Q: What chemical problem does this site on a bacterial CENP-V/GFA domain-containing protein pose?

A: A binder has to cover aromatic and methionine side chains on a helix and nearby strands, while accommodating positive charges and neighboring loops. All structures and outcomes here are computed, and none has been tested experimentally.

Q: The target is: MSYSCQCPCGTTRYQIHGEPILRFYCHCTICQQQYQAPYVDVSLFKLSDVDWPEGQEITYSRFKRFGAVDRGRCPACDKPILSKMGKGDKAFAFLAARNCVNAGDLPPADMHVFYGTRTADVEDDLPKYNNVFSSRYAFIKRMMAGS

The starting minibinder is: QLFSESDKKLVRLLVIYMKKMLKKMKEFGDEEYDKMKELFEKLIKSGNVDVIQFAVNLFADDDFYQ

Modelled complex:
């Protein structure tokens, strides 16, 4: 499956070839601030599945000095476009569904994470993990099951 | 479940982060301490280097730390 991805202004574009490892709703305060939303619909991919146009450059930054996630922003509209975690060919990519033109092709979401900082309850049947410990547990457990 | 030398270093790093996180869970009285410890043991035993790398990356994140 191929996913067509872009910033809201359309200047930064890329494709992802393959399926997400997992999809989740993130209620953490960083996502709330960066996306100006109560929570963010996010899909995790291998970074090697990201087909980044040759010559296209964006600046990545960390929200906190020792944060694990490098957050990329479009140089034209200054909106989030892609986030990365890890180094080299074993790195991972986080795609927000709002940056995916064909988001309807994404598989169903698996869970809510960092739910303890939610701005409102979400009424669905998905598992909801409140804190950093349970959220990290959920990520790892699902990664192990998908292997 | 054979590990290369680089993979053995990765597992040692995971153990460091695991111990730090389990210590914090115990200090907070988190009832999921035993469940988390069991998950780590299963992960290491599995030999799944990709998931071990993901866990190391995830636990290197100190967004929880002020």
């Amino acid at each position: 499956m191929s996913y067509s991805c872009q910033c809201p202004c359309g200047t930064t574009r890329y494709q992802i070839h393959g399926e997400p490892i997992l999809r989740f709703y993130c209620h953490c305060t960083i996502c709330q601030q960066q996306y100006q939303a109560p929570y963010v619909d996010v899909s995790l991919f291998k970074l090697s599945d990201v087909d980044w146009p040759e010559g296209q450059e964006i600046t990545y930054s960390r929200f906190k000095r020792f944060g694990a996630v490098d957050r990329g922003r479009c140089p034209a509209c200054d909106k989030p476009i892609l986030s990365k975690m890890g180094k080299g060919d074993k790195a991972f990519a986080f795609l927000a569904a709002r940056n995916c033109v064909n988001a309807g092709d994404l598989p169903p979401a698996d869970m809510h994470v960092f739910y303890g900082t939610r701005t409102a309850d979400v009424e669905d049947d998905l598992p909801k993990y409140n804190n950093v410990f349970s959220s990290r547990y959920a990520f790892i457990k699902r990664m192990m099951a998908g292997s | 479940q054979l590990f290369s030398e680089s993979d053995k270093k990765l597992v040692r790093l995971l153990v460091i982060y695991m111990k730090k996180m389990l210590k914090k869970m115990k200090e907070f009285g988190d009832e999921e301490y035993d469940k988390m410890k069991e998950l780590f043991e299963k992960l290491i035993k599995s030999g799944n280097v990709d998931v071990i790398q993901f866990a190391v990356n995830l636990f290197a994140d100190d967004d929880f730390y002020q």

How does the binder candidate p.Phe54His + p.Ala60Gly fare?

A: Binder Phe54, in helix 3, rests against target Leu44, Met85, Phe92, Phe139 and Met143, while Ala60 grazes target Phe66. The calculation disfavors the pair. His54 keeps only Phe92 and Met143, and Gly60 makes no lasting contact. A polar ring may suit this greasy pocket poorly, or glycine may loosen the helix.

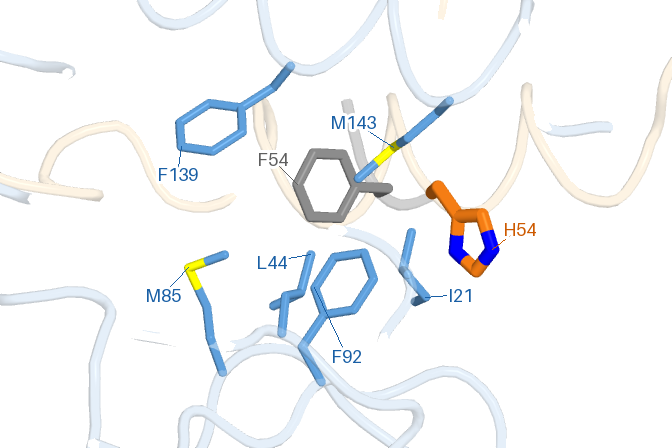
Binder p.Phe54His near target Leu44, Met85, Phe92, Phe139 and Met143, with the old side chain gray, the new one orange and target residues blue. The close-ups each come from a single predicted structure, whose polar contacts are dashed; some don't hold up in repeat predictions, and the text doesn't count them.

Q: What about p.Met21Glu + p.Phe64Met?

A: Met21, in binder helix 1, touches target Phe133, and Phe64, in the binder's tail, brushes target Val132. The predicted effect is positive, so this becomes the parent sequence. Glu21 keeps Phe133 and forms a salt bridge with target Arg136, while Met64 reaches target Cys28 and Phe114. Binder Tyr65 also engages Val132 and Arg136. Charge pairing and a better-seated tail could both contribute.

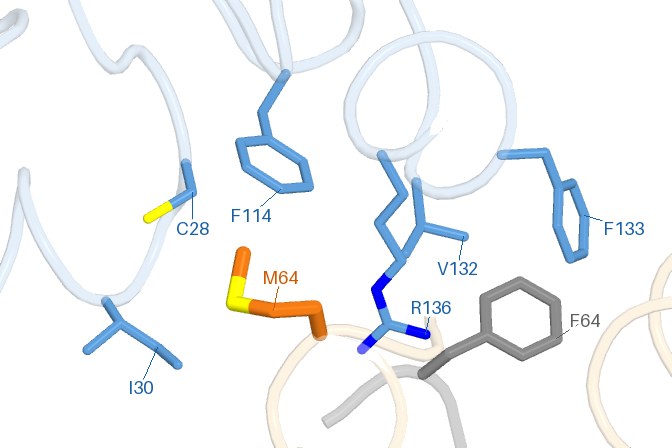
Binder p.Phe64Met near target Cys28, Phe114, Val132 and Arg136.

Q: And p.Leu43Phe + p.Asp61Gln?

A: Leu43, in binder helix 2, contacts target Met144. Binder Asp61 lies against target Ala68 and has backbone-mediated hydrogen bonds with it and Arg136. The pair is predicted to impair binding severely. No reliable bound arrangement emerges, so contacts cannot show which replacement is responsible.

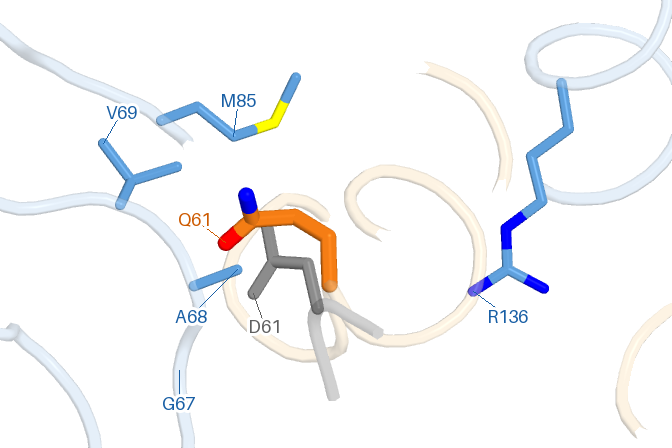
Binder p.Asp61Gln near target Gly67, Ala68 and Arg136.

Q: What does p.Lys42Leu do?

A: Binder Lys42, in helix 2, only skims target Met144. The modelled interaction is essentially unchanged, and the parent sequence stays. Leucine also just skims Met144, probably too peripherally for its hydrophobicity to matter.

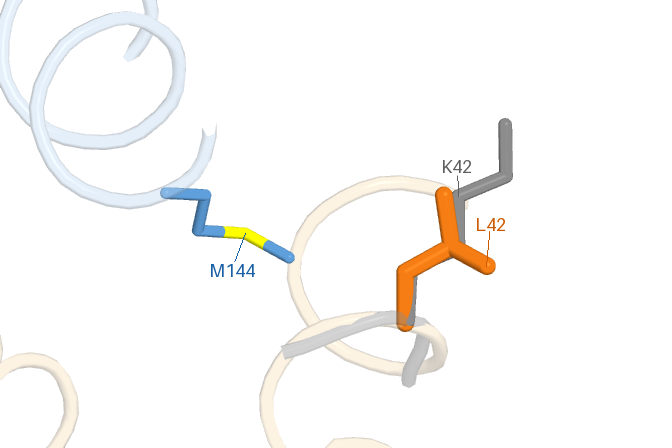
Binder p.Lys42Leu beside target Met144.

Q: How does p.Asp62Glu compare?

A: Asp62, in the binder's tail, has little contact with target Phe66. The replacement is favored by the calculation and carried forward. Glu62 leans on Phe66, their backbones hydrogen-bond, and binder Asp61 and Asp63 meet target Gly67. The extra methylene may help the tail settle against this loop.

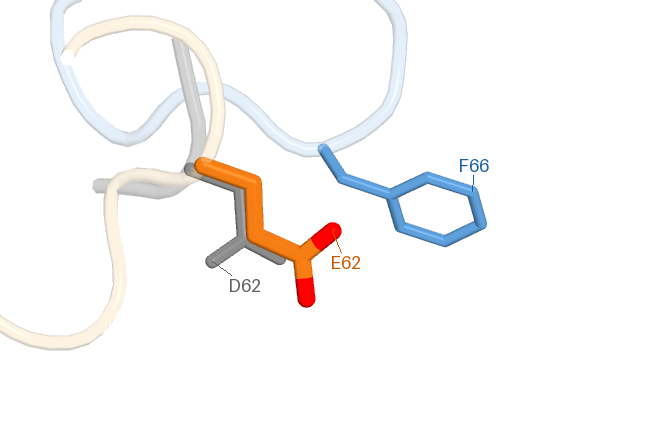
Binder p.Asp62Glu beside target Phe66.

Q: What happens with p.Phe54Met?

A: Binder Phe54 occupies its pocket, now touching target Ile140 too. The modelled interaction gets weaker. Methionine retains target Leu44, Phe92 and Met143 but loses Met85, Phe139 and Ile140. Together with the histidine candidate, this suggests the pocket prefers a broad, nonpolar ring.

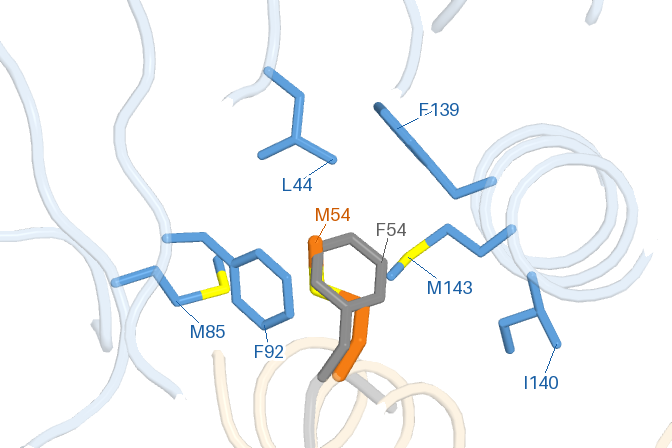
Binder p.Phe54Met among target Leu44, Met85, Phe92, Phe139, Ile140 and Met143.

Q: And p.Tyr65Phe?

A: Tyr65, in the binder's tail, lies against target Val132, Phe133 and Arg136, hydrogen-bonding to the arginine. Here the predicted effect is negative. Phe65 contacts target Phe114 instead, and binder Glu62 loses its backbone bond to target Phe66. The hydroxyl probably helps hold the tail in place.

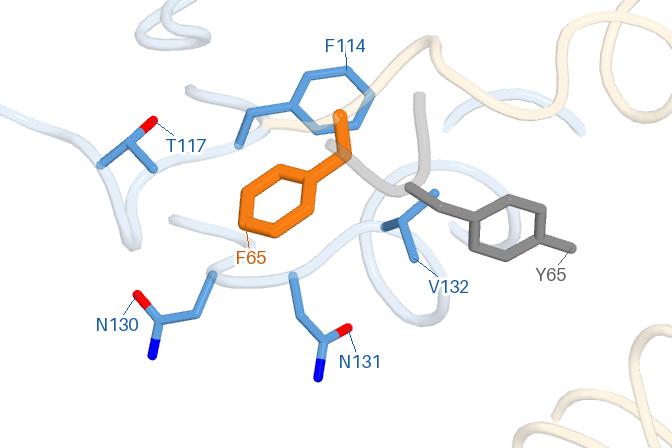
Binder p.Tyr65Phe near target Phe114, Asn131 and Val132, with the old binder superimposed on the new pose.

Q: What comes of p.Glu21Asp + p.Met64Phe?

A: Binder Glu21 touches target Phe133 and pairs with Arg136, while binder Met64 contacts target Phe114 and Arg136. The calculation strongly disfavors this candidate. Asp21 keeps both interactions, and Phe64 meets Phe114 and target Phe139 but leaves Arg136. The salt bridge alone is evidently insufficient. A shorter acid or a rigid ring may fit less well, but the two cannot be separated.

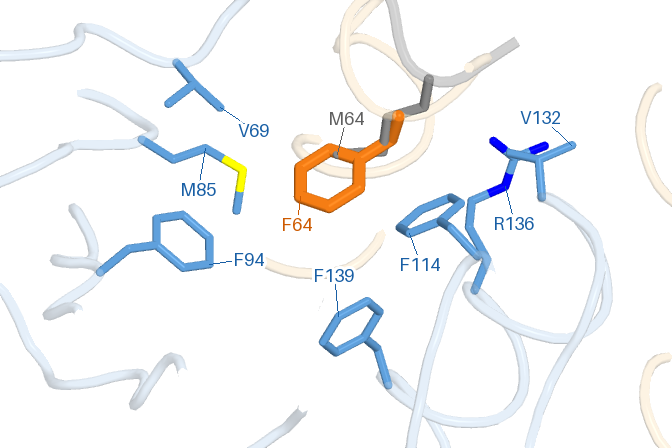
Binder p.Met64Phe near target Phe114, Arg136 and Phe139.

Q: How about p.Met25Phe?

A: Met25, in binder helix 1, sits against target Phe133. The modelled interaction gets much weaker. Phe25 still touches that ring, but binder Asp30 loses both Phe133 and its hydrogen bond to target Asn131. The bulkier side chain may disturb the neighboring binder loop.

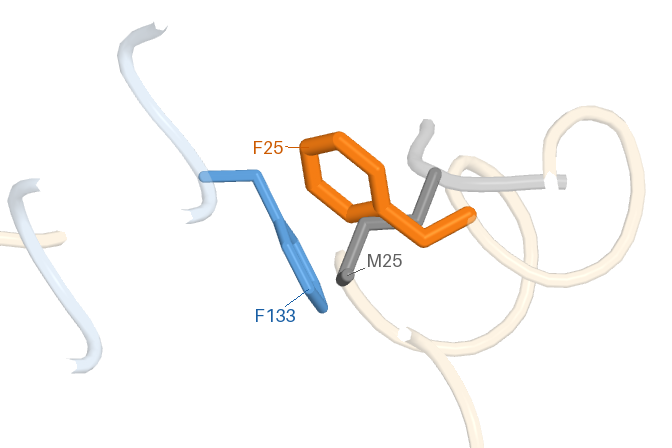
Binder p.Met25Phe beside target Phe133.

Q: What is predicted for p.Phe28Val + p.Glu62Tyr?

A: Phe28, in binder helix 1, also contacts target Phe133, and binder Glu62 has its packing and backbone bond with target Phe66. Together the replacements are predicted to impair binding. Val28 hardly reaches Phe133, and Tyr62 leaves Phe66, merely brushing target Arg136. Either loss could be responsible.

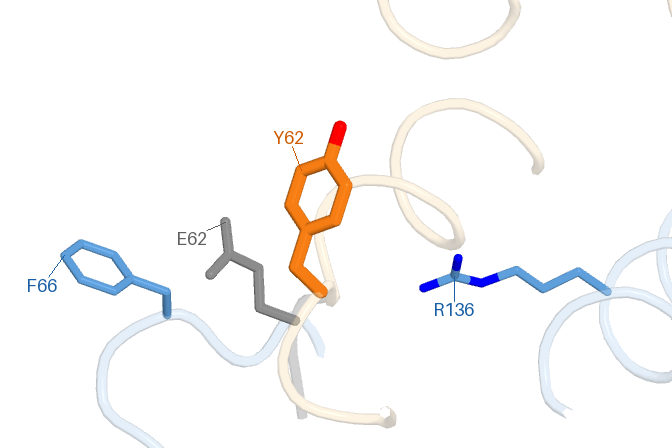
Binder p.Glu62Tyr near target Phe66 and Arg136.

Q: And p.Met25Arg?

A: Binder Met25 is again starting from its place against target Phe133. The predicted effect is strongly negative. Arg25 has no stable target contact, binder Lys24 and Asp30 lose Phe133, and Asp30's bond to target Asn131 disappears. Given the phenylalanine result, this spot seems to need a flexible, uncharged side chain of moderate size.

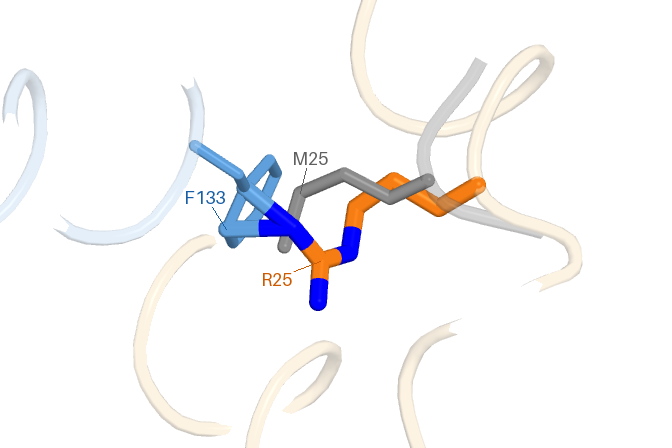
Binder p.Met25Arg beside target Phe133.

Q: What does p.Leu58Ala change?

A: Leu58, in binder helix 3, nestles against target Arg136, Phe139 and Ile140, with a backbone hydrogen bond to Arg136. The replacement is disfavored by the calculation. Alanine keeps that bond and touches target Met85, but gives up leucine's packing, probably leaving the hydrophobic surface underfilled.

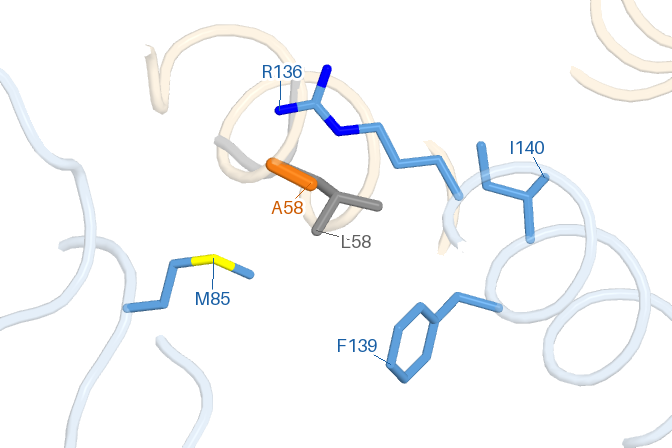
Binder p.Leu58Ala near target Met85, Arg136, Phe139 and Ile140.

Q: How does p.Glu32Tyr fare?

A: Glu32, in binder helix 2, has no persistent contact with the target. The replacement is predicted to improve binding and joins the parent sequence. Tyr32 meets target Tyr129, Ser134 and Tyr137, while binder Met36 shifts from target Phe133 to Arg136. The ring likely extends the interface over an aromatic patch that glutamate leaves unused.

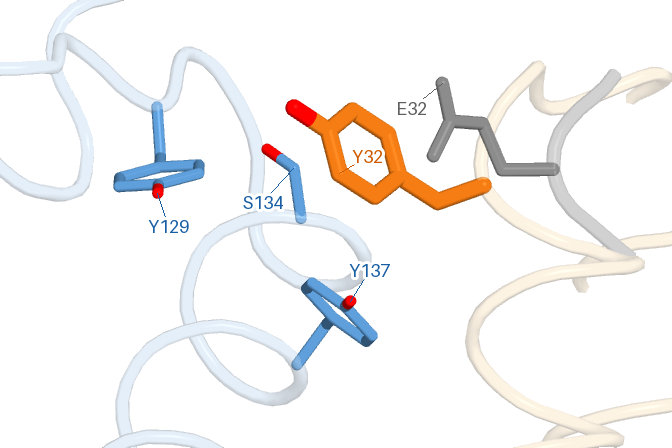
Binder p.Glu32Tyr near target Tyr129, Ser134 and Tyr137.

Q: What about p.Phe28Lys?

A: Binder Phe28 lies against target Phe133. The predicted effect is neutral, and the parent sequence is retained. Lys28 maintains the contact, presumably through its long hydrocarbon stem, so a ring seems unnecessary here.

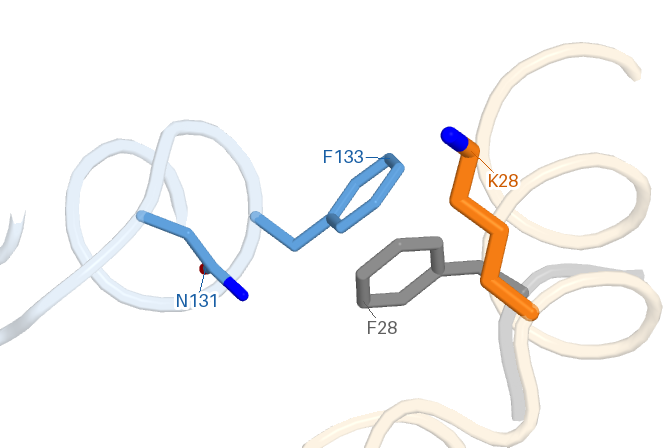
Binder p.Phe28Lys near target Asn131 and Phe133.

Q: And p.Leu43Val + p.Ile52Met?

A: Binder Leu43 touches target Met144, whereas Ile52, in helix 3, makes no regular target contact. The calculation shows no real preference, so neither is kept. Val43 still reaches Met144, and Met52 stays off the target. Both positions appear to tolerate these modest hydrophobic swaps.

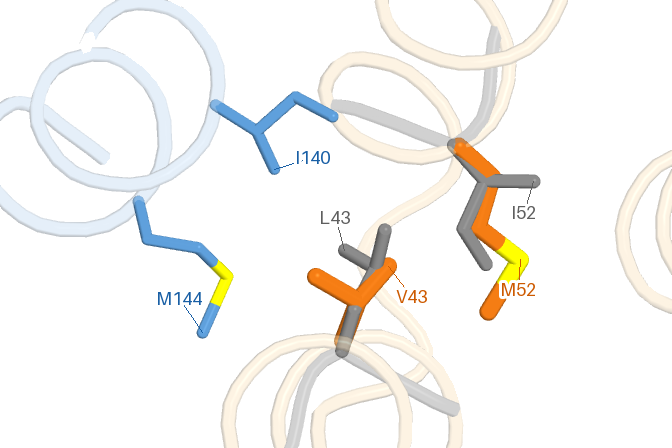
Binder p.Leu43Val + p.Ile52Met, shown with target Ile140 and Met144.

Q: What happens with p.Glu62Asp?

A: Binder Glu62 rests on target Phe66, though this parent sequence lacks their backbone bond. Predicted binding stays about level, and glutamate remains. Asp62 only grazes Phe66, and binder Asp63 loses target Gly67. Glutamate's earlier advantage may depend on that backbone bond, but the contacts do not settle it.

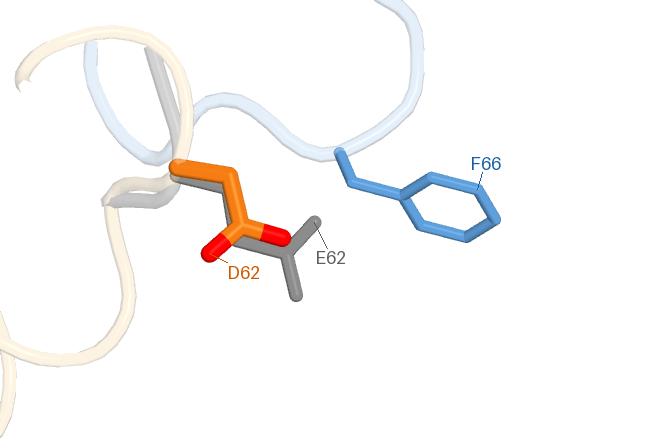
Binder p.Glu62Asp beside target Phe66.

Q: Which design is best overall?

A: It carries p.Met21Glu + p.Glu32Tyr + p.Asp62Glu + p.Phe64Met. The calculation strongly favors it over the start, and its interface is predicted with confidence.

Its sequence is: QLFSESDKKLVRLLVIYMKKELKKMKEFGDEYYDKMKELFEKLIKSGNVDVIQFAVNLFADEDMYQ

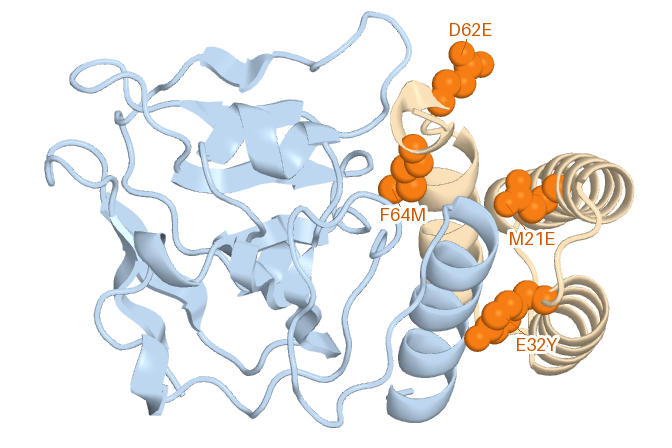
The whole final complex, with the target pale blue, the binder pale orange and side chains that differ from the start as orange spheres.

Q: What does this target want from a binder?

A: The predictions favor a nonpolar core, with binder Phe54 filling the pocket around target Phe92 and Met143, and binder Leu58 covering target Phe139 and Ile140. They favor binder Met25 against target Phe133 and binder Tyr32 beside target Tyr129 and Tyr137. Around target Arg136, they favor binder Tyr65 with its hydroxyl, and binder Glu21 and Met64, supported only as a pair. Glutamate suits binder position 62, though its edge over aspartate depends on context, and positions 28, 42, 43 and 52 allow some variation.

The predictions argue against phenylalanine or arginine at binder position 25, methionine at 54, alanine at 58 and phenylalanine at 65. They also disfavor the binder combinations His54 with Gly60, Phe43 with Gln61, Asp21 with Phe64, and Val28 with Tyr62.